# Designing a minibinder against an aminopyrimidine aminohydrolase

The target is an aminopyrimidine aminohydrolase from Actinomycetota, or possibly one domain of it. Its site is a mostly helical surface where aromatic and aliphatic side chains lie among charged ones.

Target sequence: MRGIGDGTLPVERFRHYVRQDYLYLVDYGRLLALGCARAPDLATMRRFAELTQAILVTEMDLHRSFAADWGVSEAELEAERATPTTRAYADFLLRTAALGDFSELVAALLPCMWGYAEIGERLAQAGPPAHDGYARWIATYADPEFQALASWCRELTDRLGAAADPAGRARMHAAFAESSRCELAFWDAAWRLEAPAG

Starting binder, 80 residues: MKETIEEIRKLAETDFLAGLKKFEELLNSVKTDEEKEEVFDLMAEFRRRAIDNGDDEEEIVELIFIQAEFFIFLIFSGRR

Co-folded model of the target and the binder:
Amino acid sequence: MRGIGDGTLPVERFRHYVRQDYLYLVDYGRLLALGCARAPDLATMRRFAELTQAILVTEMDLHRSFAADWGVSEAELEAERATPTTRAYADFLLRTAALGDFSELVAALLPCMWGYAEIGERLAQAGPPAHDGYARWIATYADPEFQALASWCRELTDRLGAAADPAGRARMHAAFAESSRCELAFWDAAWRLEAPAG
Amino acid sequence: MKETIEEIRKLAETDFLAGLKKFEELLNSVKTDEEKEEVFDLMAEFRRRAIDNGDDEEEIVELIFIQAEFFIFLIFSGRR
Repeated sequence: MRGIGDGTLPVERFRHYVRQDYLYLVDYGRLLALGCARAPDLATMRRFAELTQAILVTEMDLHRSFAADWGVSEAELEAERATPTTRAYADFLLRTAALGDFSELVAALLPCMWGYAEIGERLAQAGPPAHDGYARWIATYADPEFQALASWCRELTDRLGAAADPAGRARMHAAFAESSRCELAFWDAAWRLEAPAG
Repeated sequence: MKETIEEIRKLAETDFLAGLKKFEELLNSVKTDEEKEEVFDLMAEFRRRAIDNGDDEEEIVELIFIQAEFFIFLIFSGRR
């Protein structure tokens, strides 16, 4: 396990992940803003506003903190070029938010929100981390406010699914499945250090 | 470790979700760099299978959780 055992492989993979995730989160924030605009009632609108703030400010601050450790500026993060995988994920989400119905939008956002909340919770239960970066990552996603937002997203998805007719539920399942495959591919691309397009 | 990995691989051939859950149990006990490399290879096999044949929402989601958890674990566990 050369690279992993001496720490060089994980650091390079994590830097790649952080840079690509920063670009992705800009478009995820756009997805959430569209959710806010398309929400069926004010209470749902307010929750989407909270989600958008949590992503664009709180979560992206984490990424900027790691970049700062590496001497990478905010401007350099913003200038990063998307890999084909990052672009495909973001394009899918924005297309679904723009052309699908509200339930599809919610189903598409869920794998990311639920996944990070679940991982954060599982890692927090493993005990206090020794590494400062690990602690920062866990603290962000295990934070009770982030957990509550992710839980709300799951509850909203369940309510929309319960209220949908069979065709609407099928569209929700399709959006969730494609988003989930994109999420899996996103982590795979980080493992492979996928090069930017063109 | 290799015997457990082969058991998990065989189980996943017939019941992918059961294989994933047993794999997650294995990840909780991984400590050495050699063990990390062995599970890294099996993770890549499962990831490729899910990307190529992703047909069950529960299986894909569980793999996402396990993969991401393990990725973050690997990044930070070797830096002490």

The binder meets the site mainly through its third and fourth helices. Every structure here is modelled, and each effect on binding comes from a computed interface score rather than an experiment. Each round mutates the best design so far and is compared with it.

## The edge around target D188, W191 and R13

Round 1 makes R47E and L74V. Binder R47 forms a salt bridge with target D188, and L74 rests on target W191. The pair is predicted to be harmless but brings no gain, so the starting design stays. The pose shifts, V74 still reaches W191, and E47 puts a like charge beside D188, suggesting that the original salt bridge is dispensable.

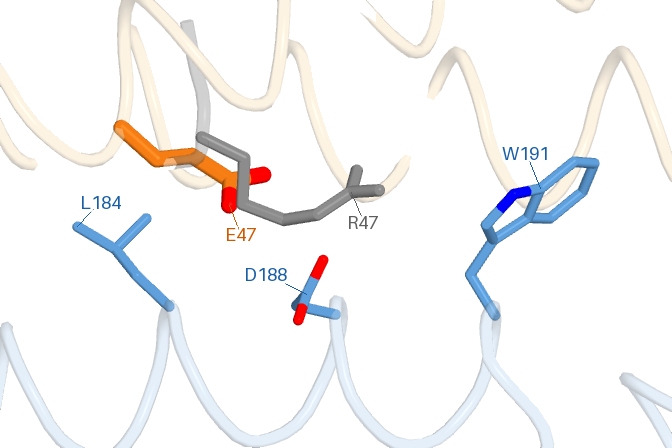
R47E near target L184, D188 and W191, with the old side chain gray, the new one orange and target residues blue. Here and below, any dashes link polar atoms that lie close in one sampled model; the description keeps to bonds found in a majority of the models.

Round 2 combines F40H, L74Y, I75V and R80Q. Binder F40 and L74 both touch target W191, I75 lies against target P10 and F14, and R80 grazes the target. The variant is superior by the score and becomes the best design so far. H40 and Y74 keep the W191 contact while adding hydrogen bonds to target D188 and R13, respectively, and binder E37 gains a salt bridge to R13. V75 keeps its neighbours, and Q80 makes no lasting contact. Rings with polar groups plausibly suit this partly charged edge, though no single mutation can take the credit.

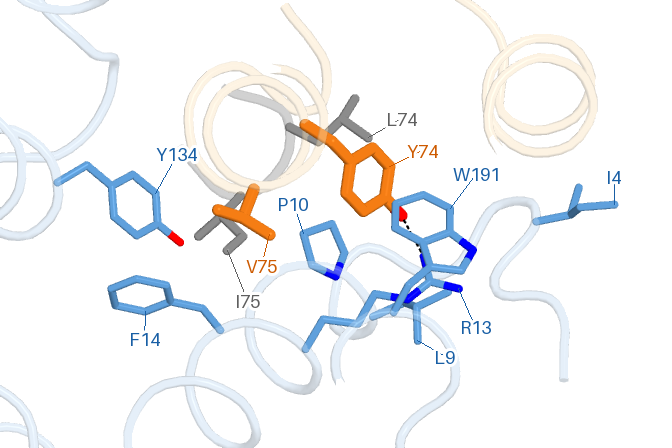
L74Y and I75V among target P10, R13, F14 and W191.

Round 3 reverts two positions with H40F and V75I. H40 bonds to target D188, while V75 touches target P10 and F14. This is predicted to be harmful and is dropped. The nonpolar contacts survive, but phenylalanine cannot make the D188 hydrogen bond, and E37 and Y74 lose their bonds to target R13. Those polar links probably matter.

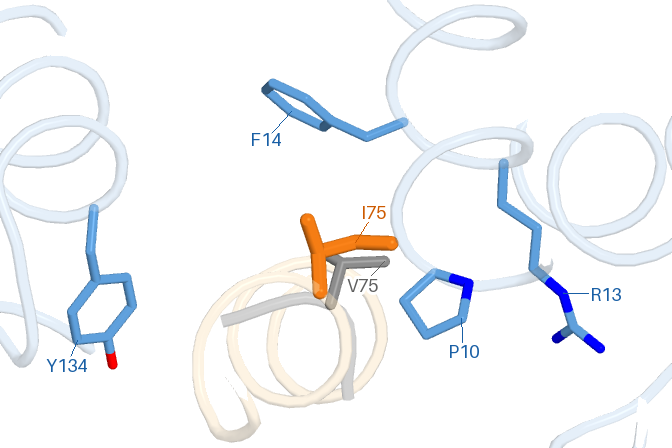
V75I beside target P10, R13 and F14.

## The middle of helix 4

Round 4 introduces I64P and A68G. Binder I64 sits against target S180, E183 and L184, and A68 against I119 and W187. The result is far inferior by the score, and the model cannot place the binder reliably. Proline interrupts helical hydrogen bonding and glycine adds flexibility, so the main binding helix may be destabilized.

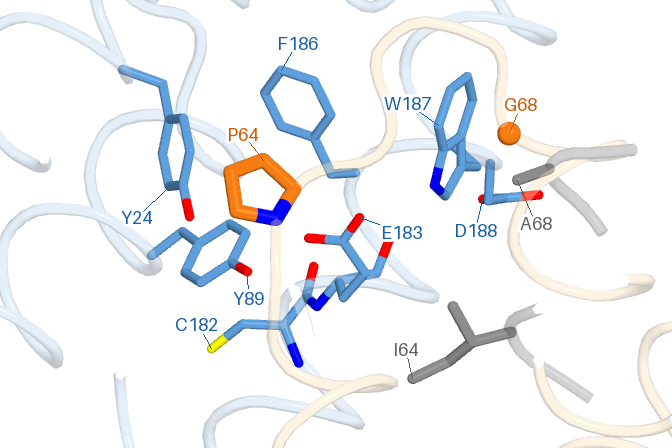
I64P and A68G overlaid on the earlier pose, near target E183, W187 and D188.

Round 5 tests I72W alone. Binder I72 nestles among target L123, W137 and W187. The mutation is predicted to be harmful and is not kept. W72 reaches target F14 and Y134 but leaves L123, while contacts rearrange along the helix and the E37 salt bridge disappears. The larger ring may disturb how the helix sits.

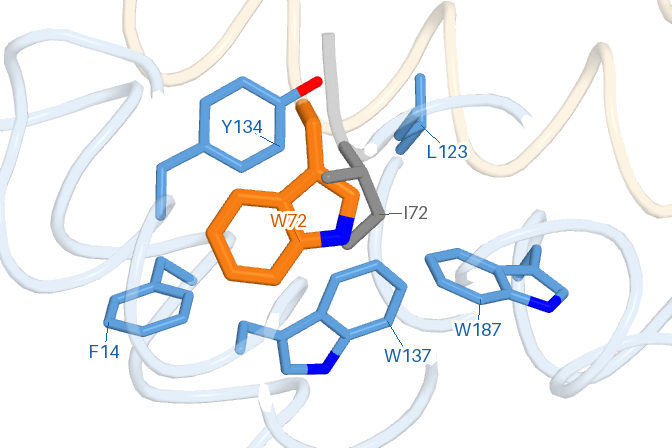
I72W among target F14, L123, Y134, W137 and W187.

Round 6 brings E37Q, I51V, F65L and Q67K. E37 pairs with target R13, I51 touches R181, and F65 covers W114, G115, E118 and R122. Binder Q67 lies on target W187 and bonds to the L184 backbone. The set is predicted to be very harmful, and no dependable pose emerges. Losing a salt bridge, shrinking a broad contact or placing charge beside W187 could each contribute.

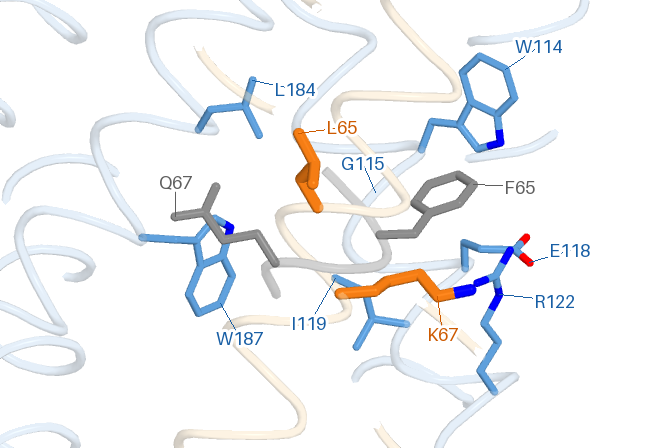
F65L and Q67K overlaid on the earlier pose, near target W114, R122, L184 and W187.

Round 7 tries E24W, Q67M, F70T and I72M. Binder E24 pairs with target R122, Q67 meets L184 and W187, F70 touches W191, and I72 contacts L123, W137 and W187. By the score this design is inferior, so it is set aside. M67 still lies against its old partners, but W24 finds no stable one, T70 only brushes W191, and M72 leaves L123 and W187. Thinner coverage of these target tryptophans is one possible cause.

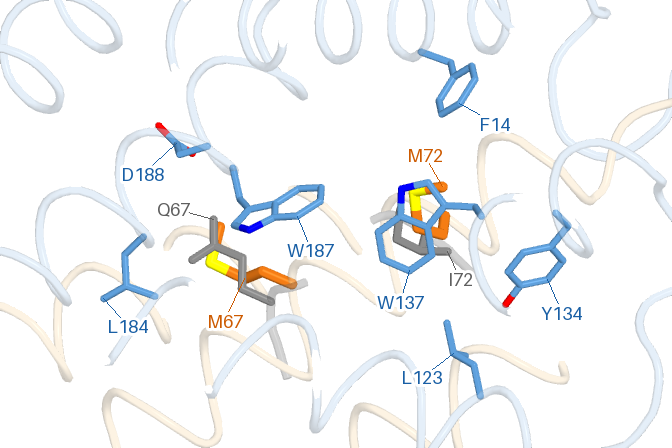
I72M and Q67M near target Y134, W137, L184 and W187.

## The aromatic patch and its borders

Round 8 makes H40L, E57M, F71L and Y74Q. H40, E57 and Y74 hydrogen-bond to target D188, H173 and R13, respectively, while F71 sits among target R13, Y17, W187, A190 and W191. The variant is much inferior by the score, and its position on the target is uncertain. Removing three rings, including the well-surrounded F71, probably strips away too much surface, though the blame cannot be divided.

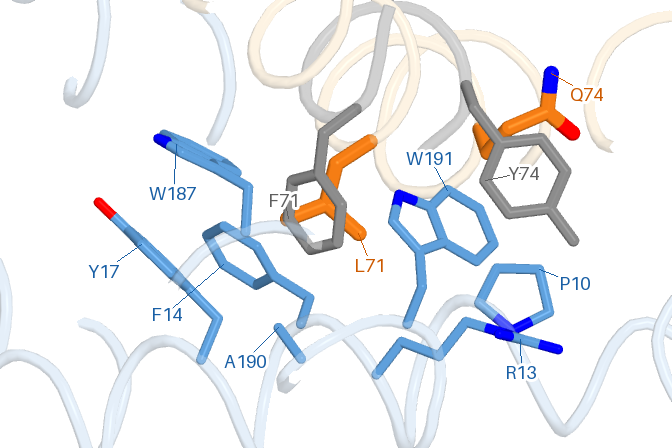
F71L and Y74Q near target R13, Y17, W187 and W191.

Round 9 combines H40M, E62A, V75Y and F76Y. H40 bonds to target D188, E62 pairs with R122, V75 touches P10 and F14, and F76 rests on Y134. These mutations are predicted to be strongly harmful, with no trustworthy pose. Two polar interactions become impossible, and the tyrosines may crowd the end of the helix.

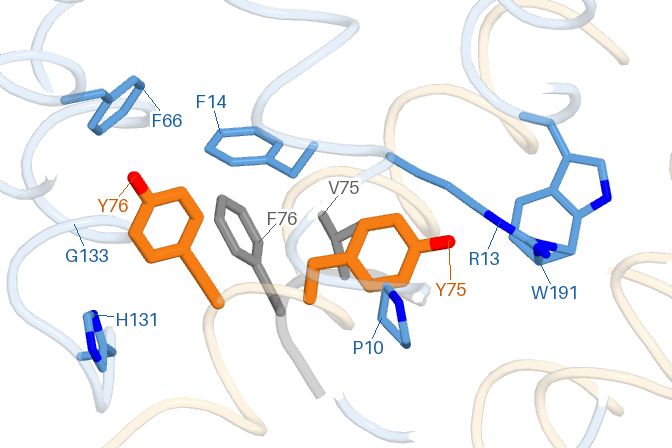
F76Y and V75Y near target P10, F14, H131 and G133.

Round 10 pairs E37Y with Q67R, replacing the salt-bridge partner of target R13 and the glutamine beside target L184 and W187. The pair is far inferior by the score, again without a reliable pose. Like round 6, it removes the acid at 37 and puts a positive charge at 67, so either feature could be responsible.

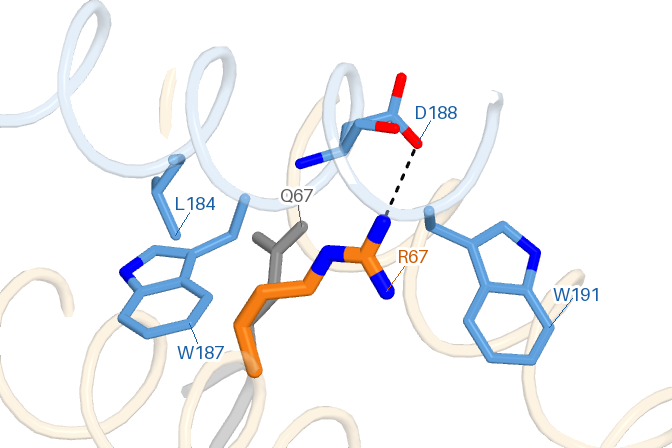
Q67R near target L184, W187, D188 and W191.

Round 11 makes H40F, V61A, I66L and V75I. H40 bonds to target D188, V61 touches W114 and F176, and V75 meets P10 and F14. Binder I66 has no consistent target contact. The combination is predicted to be harmful and is discarded. A61 no longer reaches F176, and the bonds to D188 and R13 vanish as in round 3, so the two shared reversions may be enough to explain it.

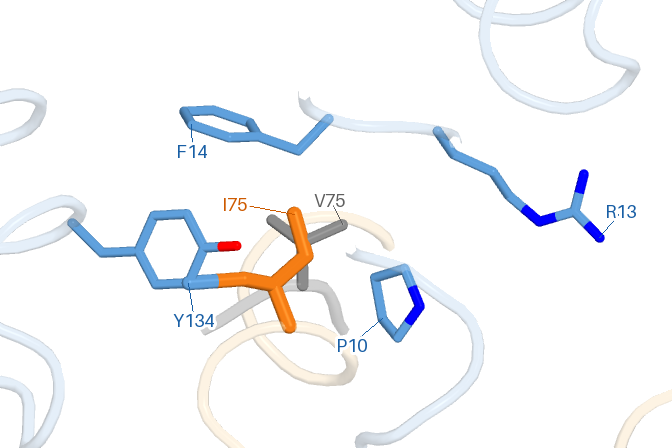
V75I beside target P10, F14 and Y134.

Round 12 tests R79D in the binder's tail, where R79 only skims target G5, D6 and G7. The mutation is predicted to be harmless, with no real advantage, so the round 2 design stays. D79 hydrogen-bonds to target H131, while binder F65 loses touch with target W114 and G115. The changes may offset each other, or the tail may simply matter little.

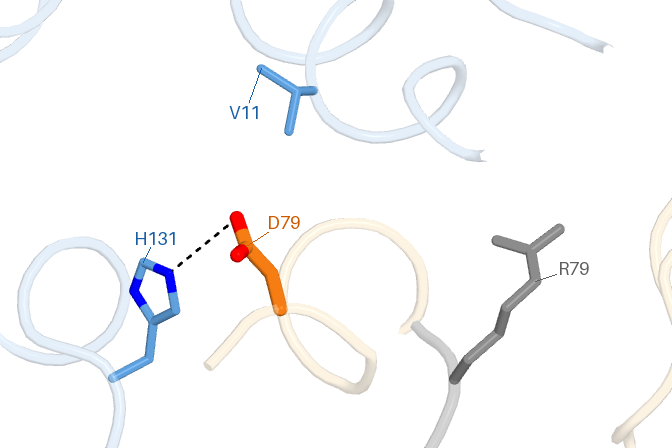
R79D near target V11 and H131, with the old binder overlaid on the new pose.

## Around target L184 and the ends of helix 4

Round 13 introduces R47I and E57Y. R47 touches target L184 and pairs with D188, while E57 bonds to target H173 and touches F176. The pair is predicted to be helpful, and both are carried forward. I47 keeps the L184 contact, and Y57 lies against target W114, H173 and F176. A ring likely suits that aromatic cluster, and round 1 already suggested that the R47 salt bridge is expendable. The two contributions remain unseparated.

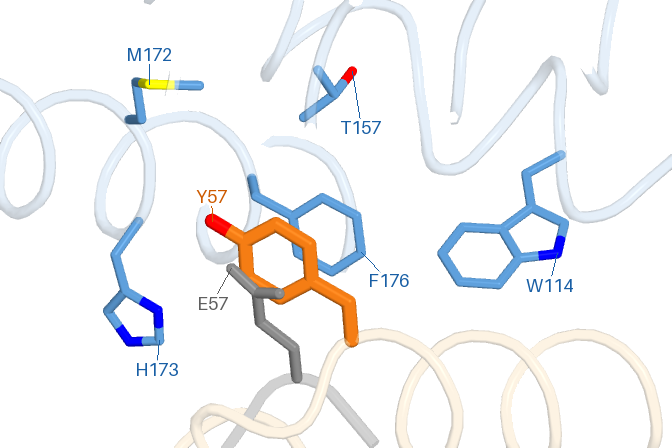
E57Y among target W114, M172, H173 and F176.

Round 14 makes A44K, where the small alanine scarcely reaches target L184. This single mutation is superior by the score and joins the best design so far. K44 lies along L184 and forms a salt bridge with target D188, while Y57 gains hydrogen bonds to the target backbone. Lysine probably fits because its hydrocarbon stem can cover the leucine while its charged tip meets the aspartate.

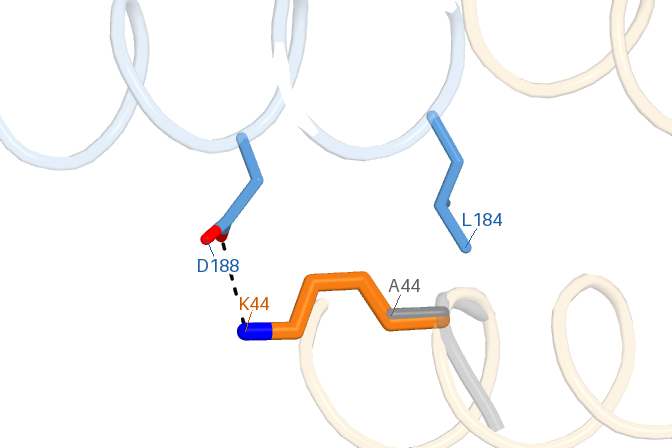
A44K beside target L184 and D188.

Round 15 tests F76M. Binder F76 rests against target F14 and Y134. The substitution is predicted to be harmful, so phenylalanine stays. M76 keeps both neighbours and adds target G133, so the contacts do not explain the result. A rigid ring may fit here better than a flexible chain.

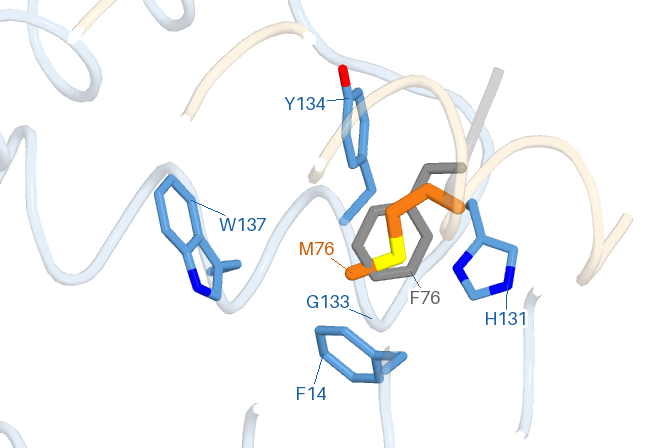
F76M near target F14, G133 and Y134.

Round 16 combines Q67I and R79S. Q67 touches target L184 and W187 and bonds to the L184 backbone, while R79 bonds to target H131. The variant is superior by the score, and both mutations are kept. I67 gives up the hydrogen bond but stays against L184 and W187, S79 merely brushes target V11, and binder F65 shifts toward target Y116 and E183. A compact nonpolar residue plausibly suits position 67, although its effect is not isolated.

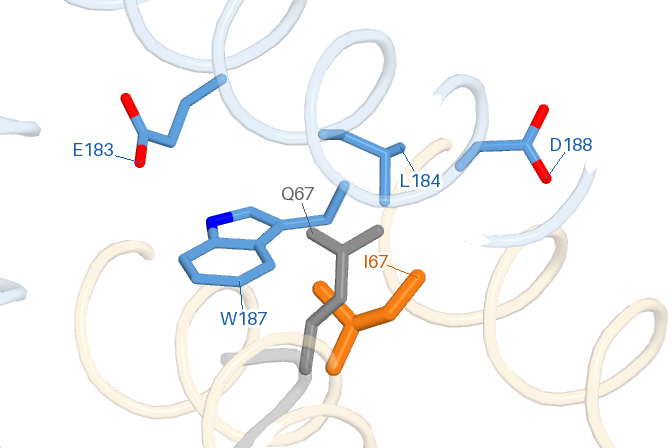
Q67I near target E183, L184, W187 and D188.

## What this target wants from a binder

The round 16 design is the best overall. It carries F40H, A44K, R47I, E57Y, Q67I, L74Y, I75V, R79S and R80Q, is far superior to the start by the score, and has a confidently predicted interface.

Final sequence: MKETIEEIRKLAETDFLAGLKKFEELLNSVKTDEEKEEVHDLMKEFIRRAIDNGDDYEEIVELIFIIAEFFIFYVFSGSQ

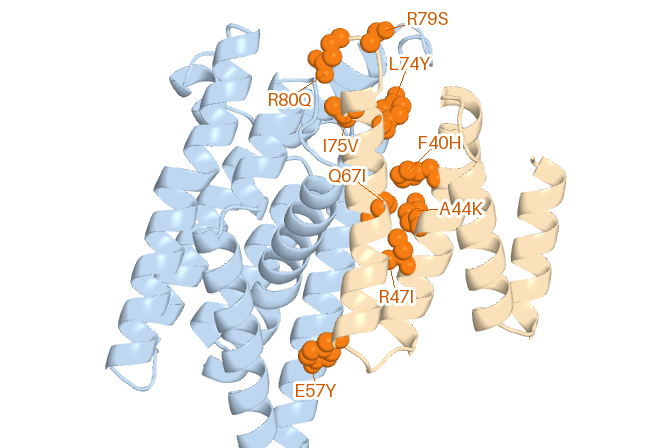
The final complex, with the target pale blue, the binder pale orange and side chains that differ from the start as orange spheres.

The predictions favor an unbroken fourth helix with a nonpolar face. Binder F65, I67, A68, F71 and I72 surround target W187, while F70 and F71 cover target W191. At one end, binder Y57 and V61 meet target W114 and F176. At the other, a small V75 and an aromatic F76 meet target F14.

Along the edge, the predictions favor polar partners for the target's charges: an acid at binder position 37 and tyrosine at 74 for R13, and histidine at 40 and lysine at 44 for D188. Binder positions 47 and 79 appear more tolerant.

The clearest substitutions to avoid are tryptophan at 72 and methionine at 76, each predicted to be harmful alone. Evidence from combined mutations also argues against helix breakers at 64 and 68, positive charge at 67, loss of the acid at 37, nonpolar replacements at 40, and smaller residues at 65, 70 and 71.